# Mutating an antibody Fv against a HicB-like antitoxin protein

The starting design is an antibody Fv with a heavy chain (HC) and a light chain (LC). Its loops sit across a helix and neighbouring strands of a HicB-like antitoxin domain-containing protein from the Terrabacteria group.

Target sequence: MQKITSNLPLSYYMELKYQIILIPDPSGGYVATIEELPGCLSQGDSIEEALDNIAEAKELWLECTYENKQEIELPRTSGNFERYIIRYI

Starting design: VH: EVQLVESGGGLVQPGGSLRLSCAASGFTLRINMMHWVRQAPGKGLEWVAGIIPKLGRTYYADSVKGRFTISADTSKNTAYLQMNSLRAEDTAVYYCARPESGQSGILEYWGQGTLVTVSS VL: DIQMTQSPSSLSASVGDRVTITCRASQDSYFGFAWYQQKPGKAPKLLISWYDQLQSGVPSRFSGSGSGTDFTLTISSLQPEDFATYYCQQSYLDSSTFGQGTKVEIK

Structure prediction before any mutation:
């Protein structure tokens, strides 16, 4: 794990576009996660709900990590908007 | 330095109530998740409850749902576990713990634990 | 509900031995997985997070591996200070489950 020492504002990180992984839950609904952000997870009864919830979780994750001066991994993929994929396990 | 200090454990009769406290320092509780994990004497670890203070969201193990309430007072940087309708099987050392990062239940920082004994 | 089964429940080994502890989940994991060490009278200590990520300050003789439902903690060369009970954990968004523990005794 590489430490990142940066003077960039929290708003810079809040605008980053991460790929969202949706995992269908056997009991119904979806779990959402962002692989670059360990522990950034949510769930919802629908894709839309899961995507809304992961956006909220991302904001909290970034705020917490930023204020704790911990490493924030940048998105591994590039793009102008958030994308998601569905991963079946 | 991240520190967690539990308090409020003790001896209580079945059906009774007890409130545990977890005083946090070295980080801001409001923006971090907090968990309670218990360990009965000679037994393994059992997750009990979690809270995301900023969002007001709480989660409970089935074994305590309806009897225990997790809460936080962010102005005091302290989390609580209100335990009602206590049973003998609730006898355990109770730890509060904070995740390594984010909203996970993977717990890097632990308190020393506080003993709760439920006995007639 | 996911159940976590550790094997063995206890073991004895000599200093320098390679020790392997396994953990089986009843369902495929897709959230988080970790290993903890606990010494008598102490809180658990996180050793490995996210399947194979060694925590800071944890000796490199500890390693984690596995995927799906089968996971392994390995101690490559057992040391006297490794006497402890070890727990696996699967972490879910709204819950968490620990294995029943493996007690490691030093001969």

Every structure and outcome here is a computer prediction, not a measurement. Numbering runs sequentially along each chain rather than by an antibody scheme. Binder residues are marked HC or LC, and unmarked residues belong to the target.

The HC covers the acidic helix. HC Arg30 and HC Lys54 form salt bridges with Glu63, and HC Arg57 with Glu56. HC Ile31 lies against Cys64, while HC Lys54, HC Leu55 and HC Gln103 gather around Leu60. The LC rests on strand and loop residues, including Ile23 and Leu41. This design is the current lead until a variant beats it.

## HC I31E and HC S101K

HC Ile31 packs against Glu63, Cys64 and Glu67, while HC Ser101 grazes Pro38. Against the target, this variant is predicted to perform far worse than the current lead and is dropped.

No reliable pose emerges. A glutamate placed among glutamates would plausibly be repelled, though either mutation could be responsible.

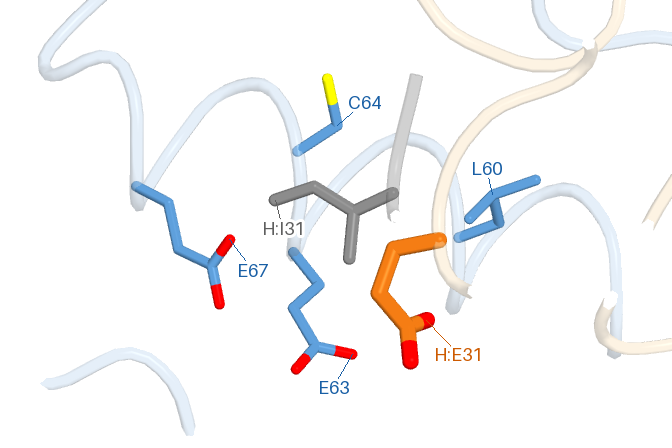
HC I31E, with the old side chain gray and the new one orange, beside target Leu60, Glu63, Cys64 and Glu67 in blue. These views use one predicted model apiece and draw its polar contacts as dashes; a bond that most other predictions lack is treated as absent in the text.

## LC Y30L and LC W50L

LC Tyr30 rests on Ile23 and Ile89, and LC Trp50 on Pro38 and Gly39. Once both become leucine, affinity is expected to be lower, so the aromatics stay.

The variant cannot be placed with confidence. Leucines may cover these patches less well than broad rings do.

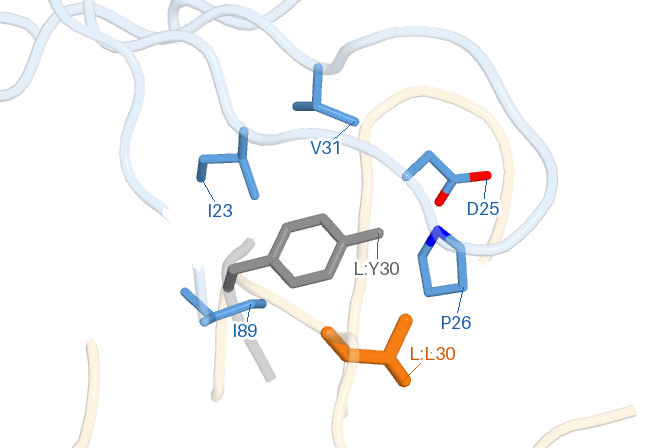
LC Y30L, laid onto the earlier design's pose, near Ile23, Pro26 and Ile89.

## HC L55Y

HC Leu55, in CDR-H2, contacts Leu60. With L55Y, predicted affinity rises, and this variant becomes the current lead.

The tyrosine packs against Leu60 and Glu56 and hydrogen-bonds to Glu59 and the Glu56 backbone. A ring tipped with a hydroxyl seems to suit a hydrophobic spot with a polar rim. Nearby, HC Thr28 gains a hydrogen bond to Glu67 and HC Lys54 a salt bridge to Glu59, while HC Arg30 releases Glu63.

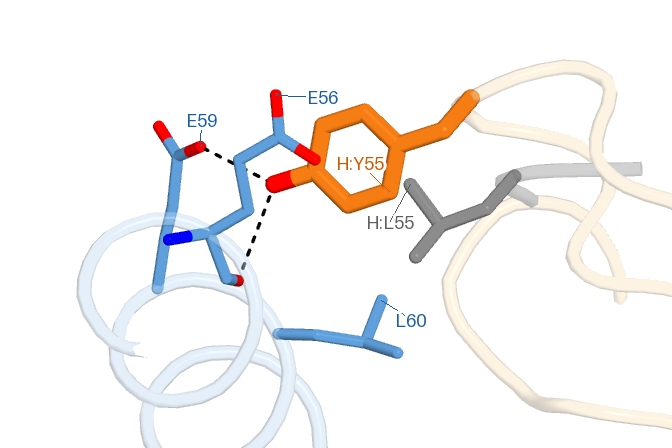
HC L55Y with Glu56, Glu59 and Leu60.

## HC N32W and HC P99G

HC Asn32, in CDR-H1, only brushes Cys64 and Glu67, and HC Pro99, in CDR-H3, has no consistent contact. This form is predicted to perform far better than the current lead, and both mutations are carried forward.

HC Trp32 lies against Cys64 and Asn68 and hydrogen-bonds to Glu67. The large indole is the visible gain, but HC Gly99, although it has no steady contact, could help by changing loop flexibility.

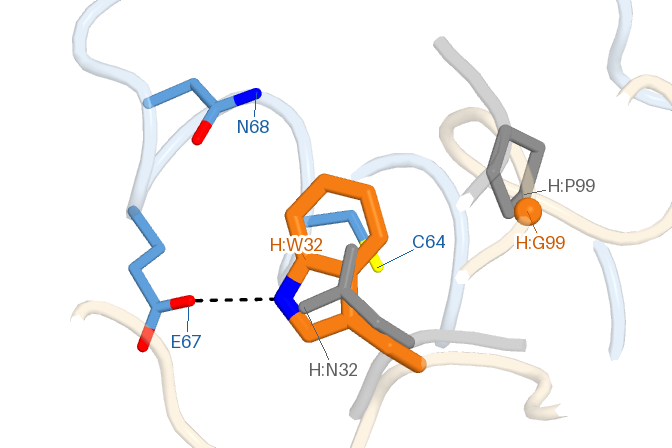
HC N32W and HC P99G with Cys64, Glu67 and Asn68.

## HC Y55N and HC G102P

HC Tyr55 engages Glu56, Glu59 and Leu60, while HC Gly102 skims Trp61 and Cys64. Once these mutations are in, computed affinity is far lower, and neither is kept.

There is no dependable pose to inspect. Asparagine may forfeit the ring's packing, and proline may force an unsuitable bend on CDR-H3.

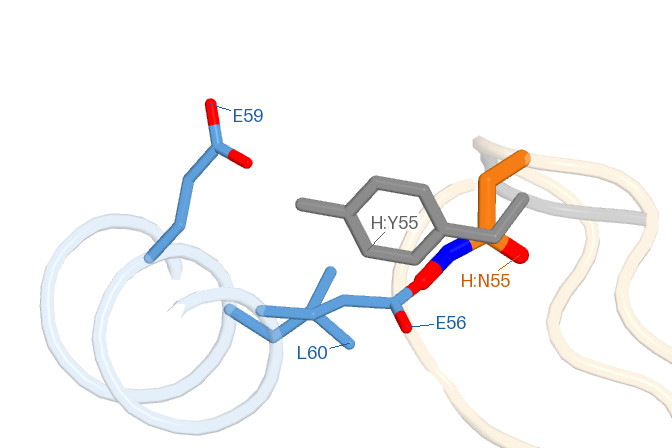
HC Y55N with Glu56, Glu59 and Leu60.

## HC F27W and LC L93T

HC Phe27 lightly touches Glu67, and LC Leu93, in CDR-L3, leans on Gln43. With this pair, predicted affinity falls, so the current lead stands.

HC Trp27 remains marginal, and LC Thr93 only grazes Leu41, Ser42 and Gln43. Thinner packing on the strand may be the cost, despite a new hydrogen bond from LC Asp94 to Gln43.

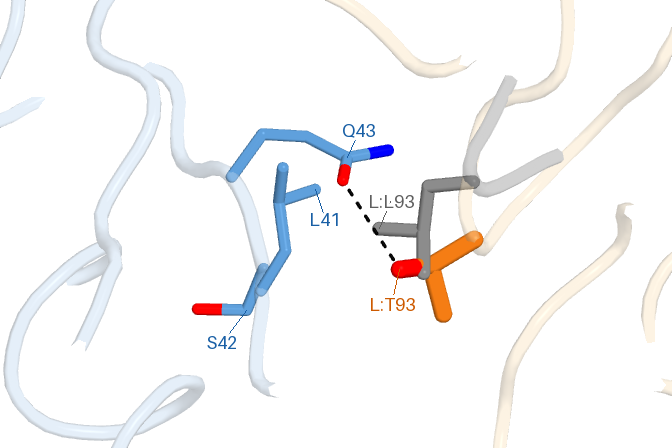
LC L93T with Leu41, Ser42 and Gln43.

## HC R57K

HC Arg57, in CDR-H2, pairs with Glu56. The R57K form is modelled on a par with the current lead and is not adopted.

Lysine makes the same salt bridge, suggesting that either positive side chain serves.

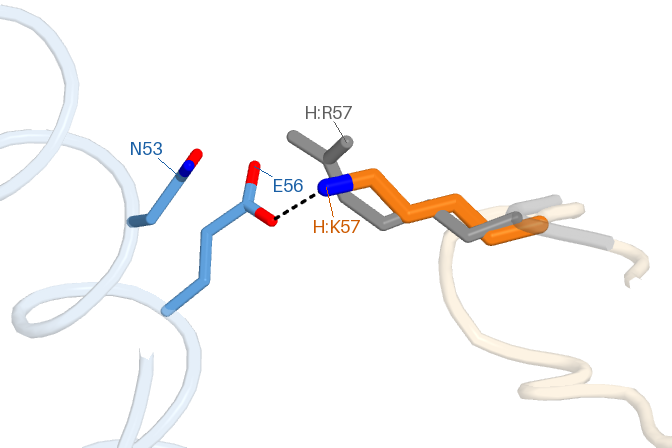
HC R57K with Asn53 and Glu56.

## LC Y92K

LC Tyr92, in CDR-L3, has no lasting contact with the target. Once Y92K is in the sequence, expected affinity is about the same, and tyrosine stays.

The lysine forms a salt bridge with Asp25 and a hydrogen bond to Ser27, while HC Ser101 loses its bond to Thr65. The new polar contacts may barely repay the cost of shedding water.

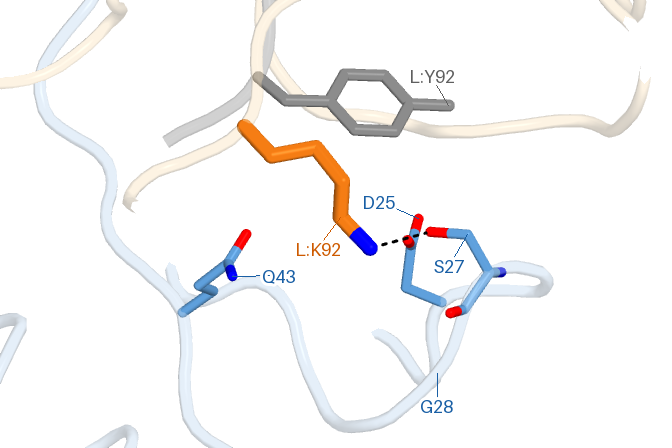
LC Y92K with Asp25, Ser27 and Gln43.

## LC L93Y

LC Leu93 packs against Gln43. With L93Y, predicted affinity stays about where it was, and leucine is retained.

Tyrosine meets the same residue, so its extra bulk apparently adds little.

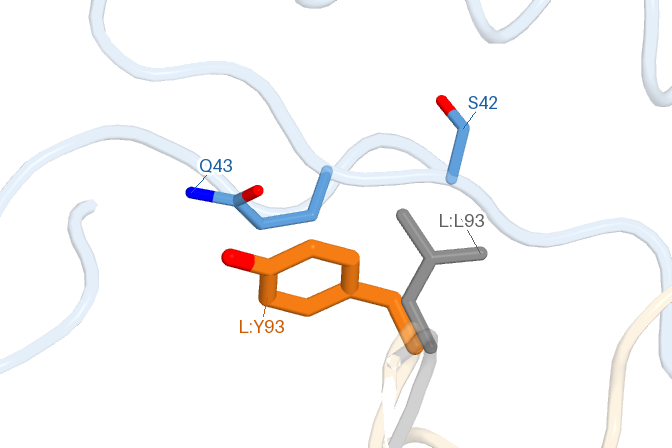
LC L93Y with Ser42 and Gln43.

## HC F27K and HC T28Q

In CDR-H1, HC Phe27 brushes Glu67, and HC Thr28 hydrogen-bonds to it through both backbone and side chain. This variant is predicted to fare far worse than the current lead and is discarded.

HC Lys27 bonds to Asn68, but HC Gln28 disengages, and the bonds from HC Trp32 to Glu67 and HC Ser101 to Thr65 disappear. Disrupting the network around Glu67 is the likely cost.

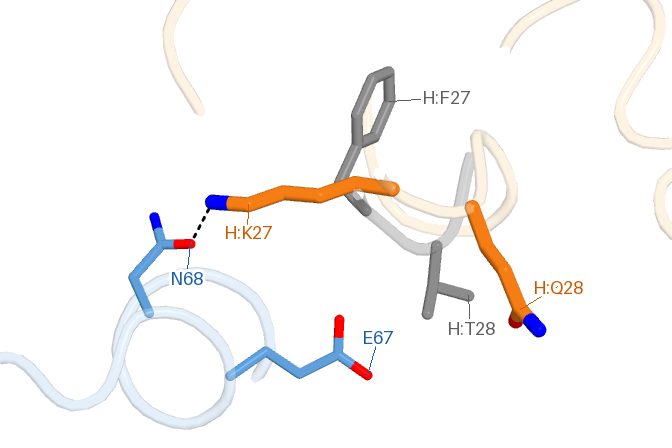
HC T28Q and HC F27K with Glu67 and Asn68.

## HC K54Y and HC Y55K

HC Lys54 pairs with Glu59 and Glu63, HC Tyr55 contacts Glu56 and Glu59, and both touch Leu60. Once they are swapped, modelled affinity is far lower, so the swap is rejected.

HC Tyr54 packs against Glu56 and Leu60, and HC Lys55 forms a salt bridge with Glu56, but neither holds Glu59 or Glu63. Composition is unchanged, so exact placement appears to matter.

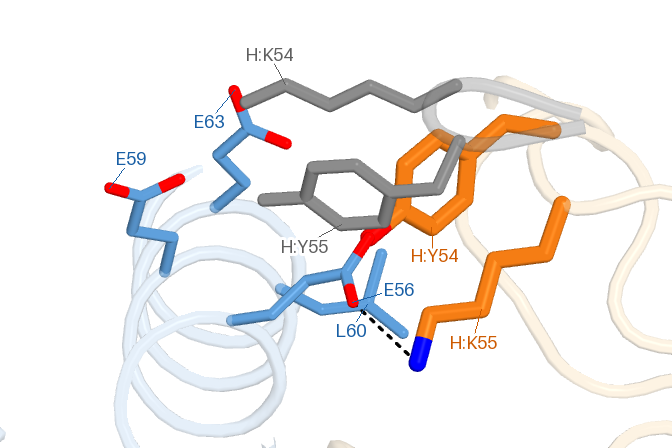
HC K54Y and HC Y55K with Glu56, Glu59, Leu60 and Glu63.

## HC T28N and HC W32F

HC Thr28 and HC Trp32 both hydrogen-bond to Glu67, and the indole also covers Cys64 and Asn68. With these mutations, predicted affinity falls steeply, and neither is kept.

HC Asn28 scarcely reaches Glu67, and HC Phe32, lacking the indole NH, retains only Cys64. New contacts with Asp25, Ser27 and Ser42 apparently cannot replace the grip on Glu67.

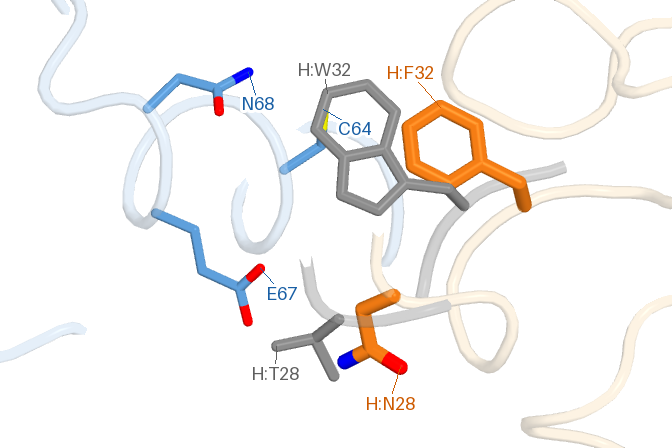
HC W32F and HC T28N with Cys64, Glu67 and Asn68.

## HC G102D and LC L93I

HC Gly102 lies lightly against Trp61 and Cys64, and LC Leu93 rests on Gln43. This form is computed to perform far worse than the current lead and is set aside.

LC Ile93 keeps the Gln43 contact, while HC Asp102 presses against Leu60, Trp61 and Cys64. A charge on that hydrophobic patch is the likelier culprit, though it is not tested alone.

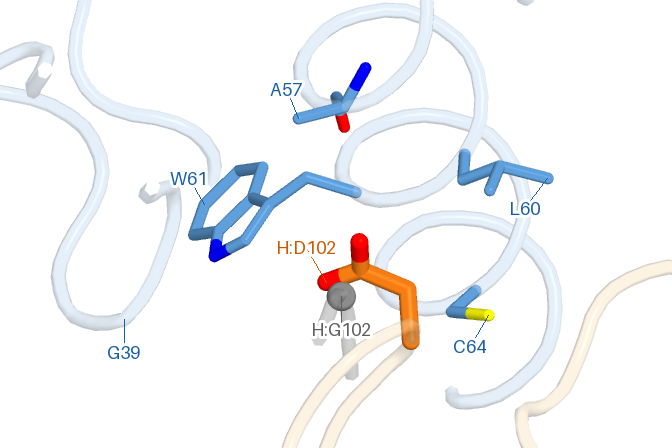
HC G102D with Leu60, Trp61 and Cys64.

## HC K54H

HC Lys54 bridges to Glu59 and Glu63 and touches Leu60. Once K54H is in place, predicted affinity is essentially unchanged, and lysine stays.

Histidine keeps only the Leu60 contact, while HC Arg30 picks up Glu63. The lysine's salt bridges therefore seem dispensable, or at least replaceable.

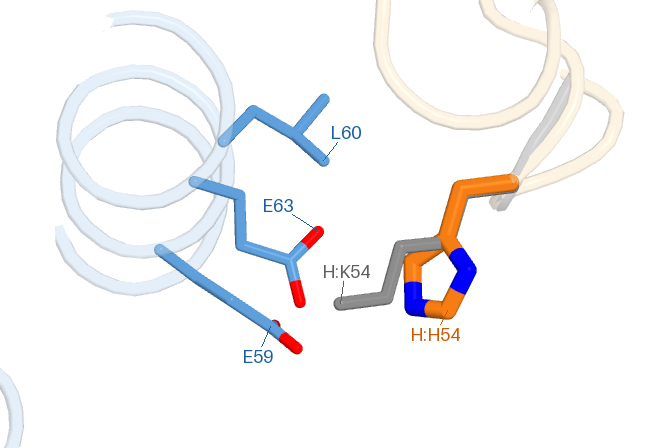
HC K54H with Glu59, Leu60 and Glu63.

## HC S101P and HC Q103V

In CDR-H3, HC Ser101 hydrogen-bonds to Thr65, and HC Gln103 lies against Ala57 and Leu60. With this pair, computed affinity rises, making the variant the current lead.

HC Pro101 settles on Trp61 and Cys64, and HC Val103 on Ser42. LC Asp28 and LC Tyr30 now reach Pro26, and LC Leu93 adds a backbone hydrogen bond to Gln43. Nonpolar packing and a stiffer loop may both help, but the mutations' shares cannot be separated.

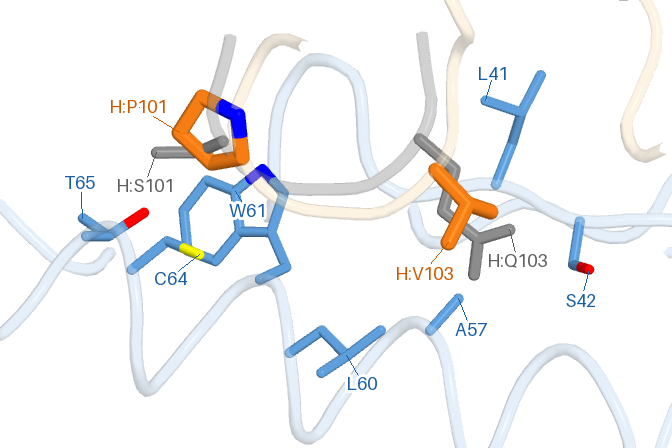
HC S101P and HC Q103V with Ser42, Leu60, Trp61, Cys64 and Thr65.

## HC V103Y

HC Val103 sits against Ser42. The V103Y form is predicted to perform far worse than the current lead, so valine remains.

Tyrosine instead meets Glu56, Ala57 and Leu60, hydrogen-bonding to Glu56, while LC Asp28 loses Pro26 and LC Leu93 loses Gln43. The bulky ring may gain the helix at the expense of the LC's fit.

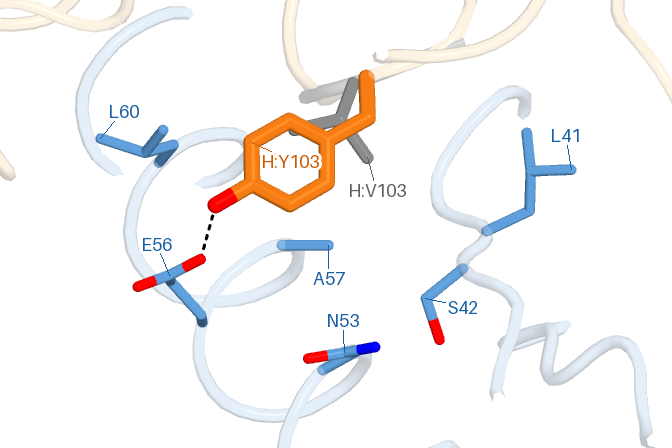
HC V103Y with Ser42, Glu56, Ala57 and Leu60.

## HC G102Y and LC Y92K

HC Gly102 skims Ala57, Leu60, Trp61 and Cys64, and LC Tyr92 now rests on Gln43. Once both are mutated, expected affinity is far lower, and the variant is dropped.

HC Tyr102 packs along the helix and bonds to Glu56, but LC Lys92 hardly touches Gln43, and contacts with Ser42 and Pro26 are lost. LC Y92K was neutral on an earlier lead, which tentatively points to crowding by HC Tyr102.

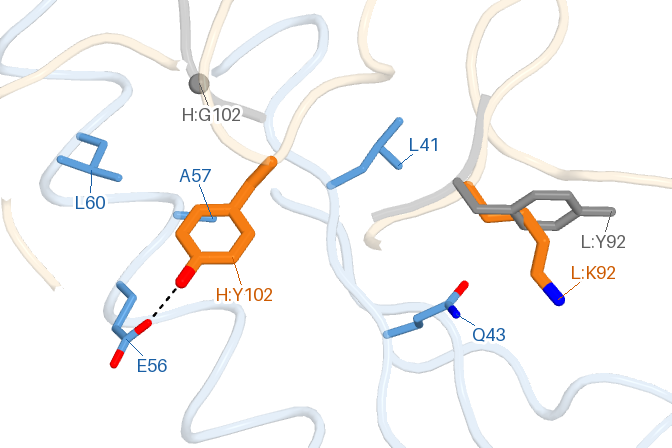
HC G102Y and LC Y92K, with the old binder laid onto the new pose, near Gln43, Glu56, Ala57 and Leu60.

## HC S104D

HC Ser104, in CDR-H3, grazes Gly39 and Leu41. With S104D, predicted affinity holds roughly steady, and serine is kept.

Aspartate touches the same residues just as lightly, although HC Val103 leaves Ser42. The position appears peripheral.

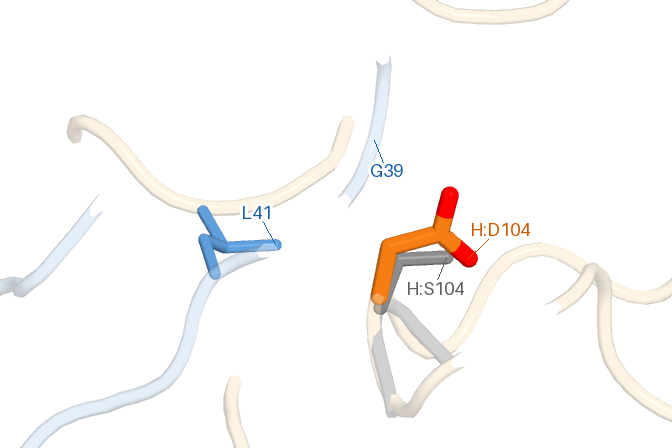
HC S104D with Gly39 and Leu41.

## The final design and what the target wants

The best design carries HC N32W, L55Y, P99G, S101P and Q103V with an unchanged LC, and is predicted to bind far better than the start.

Final design: VH: EVQLVESGGGLVQPGGSLRLSCAASGFTLRIWMMHWVRQAPGKGLEWVAGIIPKYGRTYYADSVKGRFTISADTSKNTAYLQMNSLRAEDTAVYYCARGEPGVSGILEYWGQGTLVTVSS VL: DIQMTQSPSSLSASVGDRVTITCRASQDSYFGFAWYQQKPGKAPKLLISWYDQLQSGVPSRFSGSGSGTDFTLTISSLQPEDFATYYCQQSYLDSSTFGQGTKVEIK

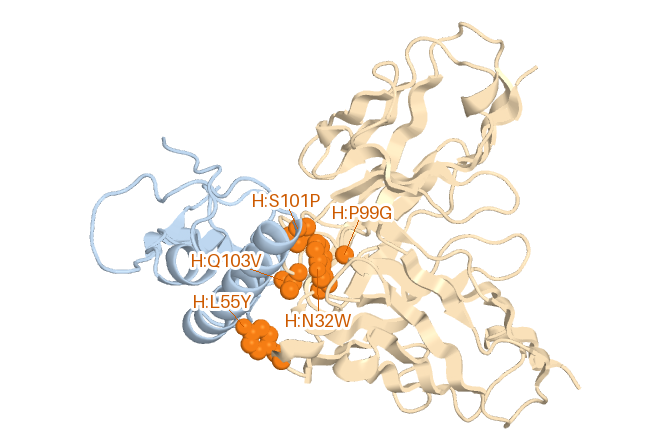
The final complex, with the target pale blue, the binder pale orange and side chains that differ from the start as orange spheres.

The predictions favor covering the helix's nonpolar strip of Leu60, Trp61 and Cys64 while bonding to the glutamates around it. Aromatics that donate hydrogen bonds, HC Trp32 and HC Tyr55, do both. They are supported by HC Thr28 at Glu67, hydrophobic HC Ile31, and arginine or lysine at HC position 57. In CDR-H3, the favored pattern is compact and uncharged: HC Pro101, HC Gly102 and HC Val103. On the strand side, the predictions favor keeping the aromatic pair LC Tyr30 and LC Trp50, with leucine or tyrosine at LC position 93.

They disfavor a bulky ring at HC position 103 and, on evidence from paired mutations, an acid at HC position 31, replacing HC Gly102 or HC Tyr55, and breaking the hydrogen bonds to Glu67. Extra salt bridges alone bring little predicted benefit, and the favored designs keep both chains seated together.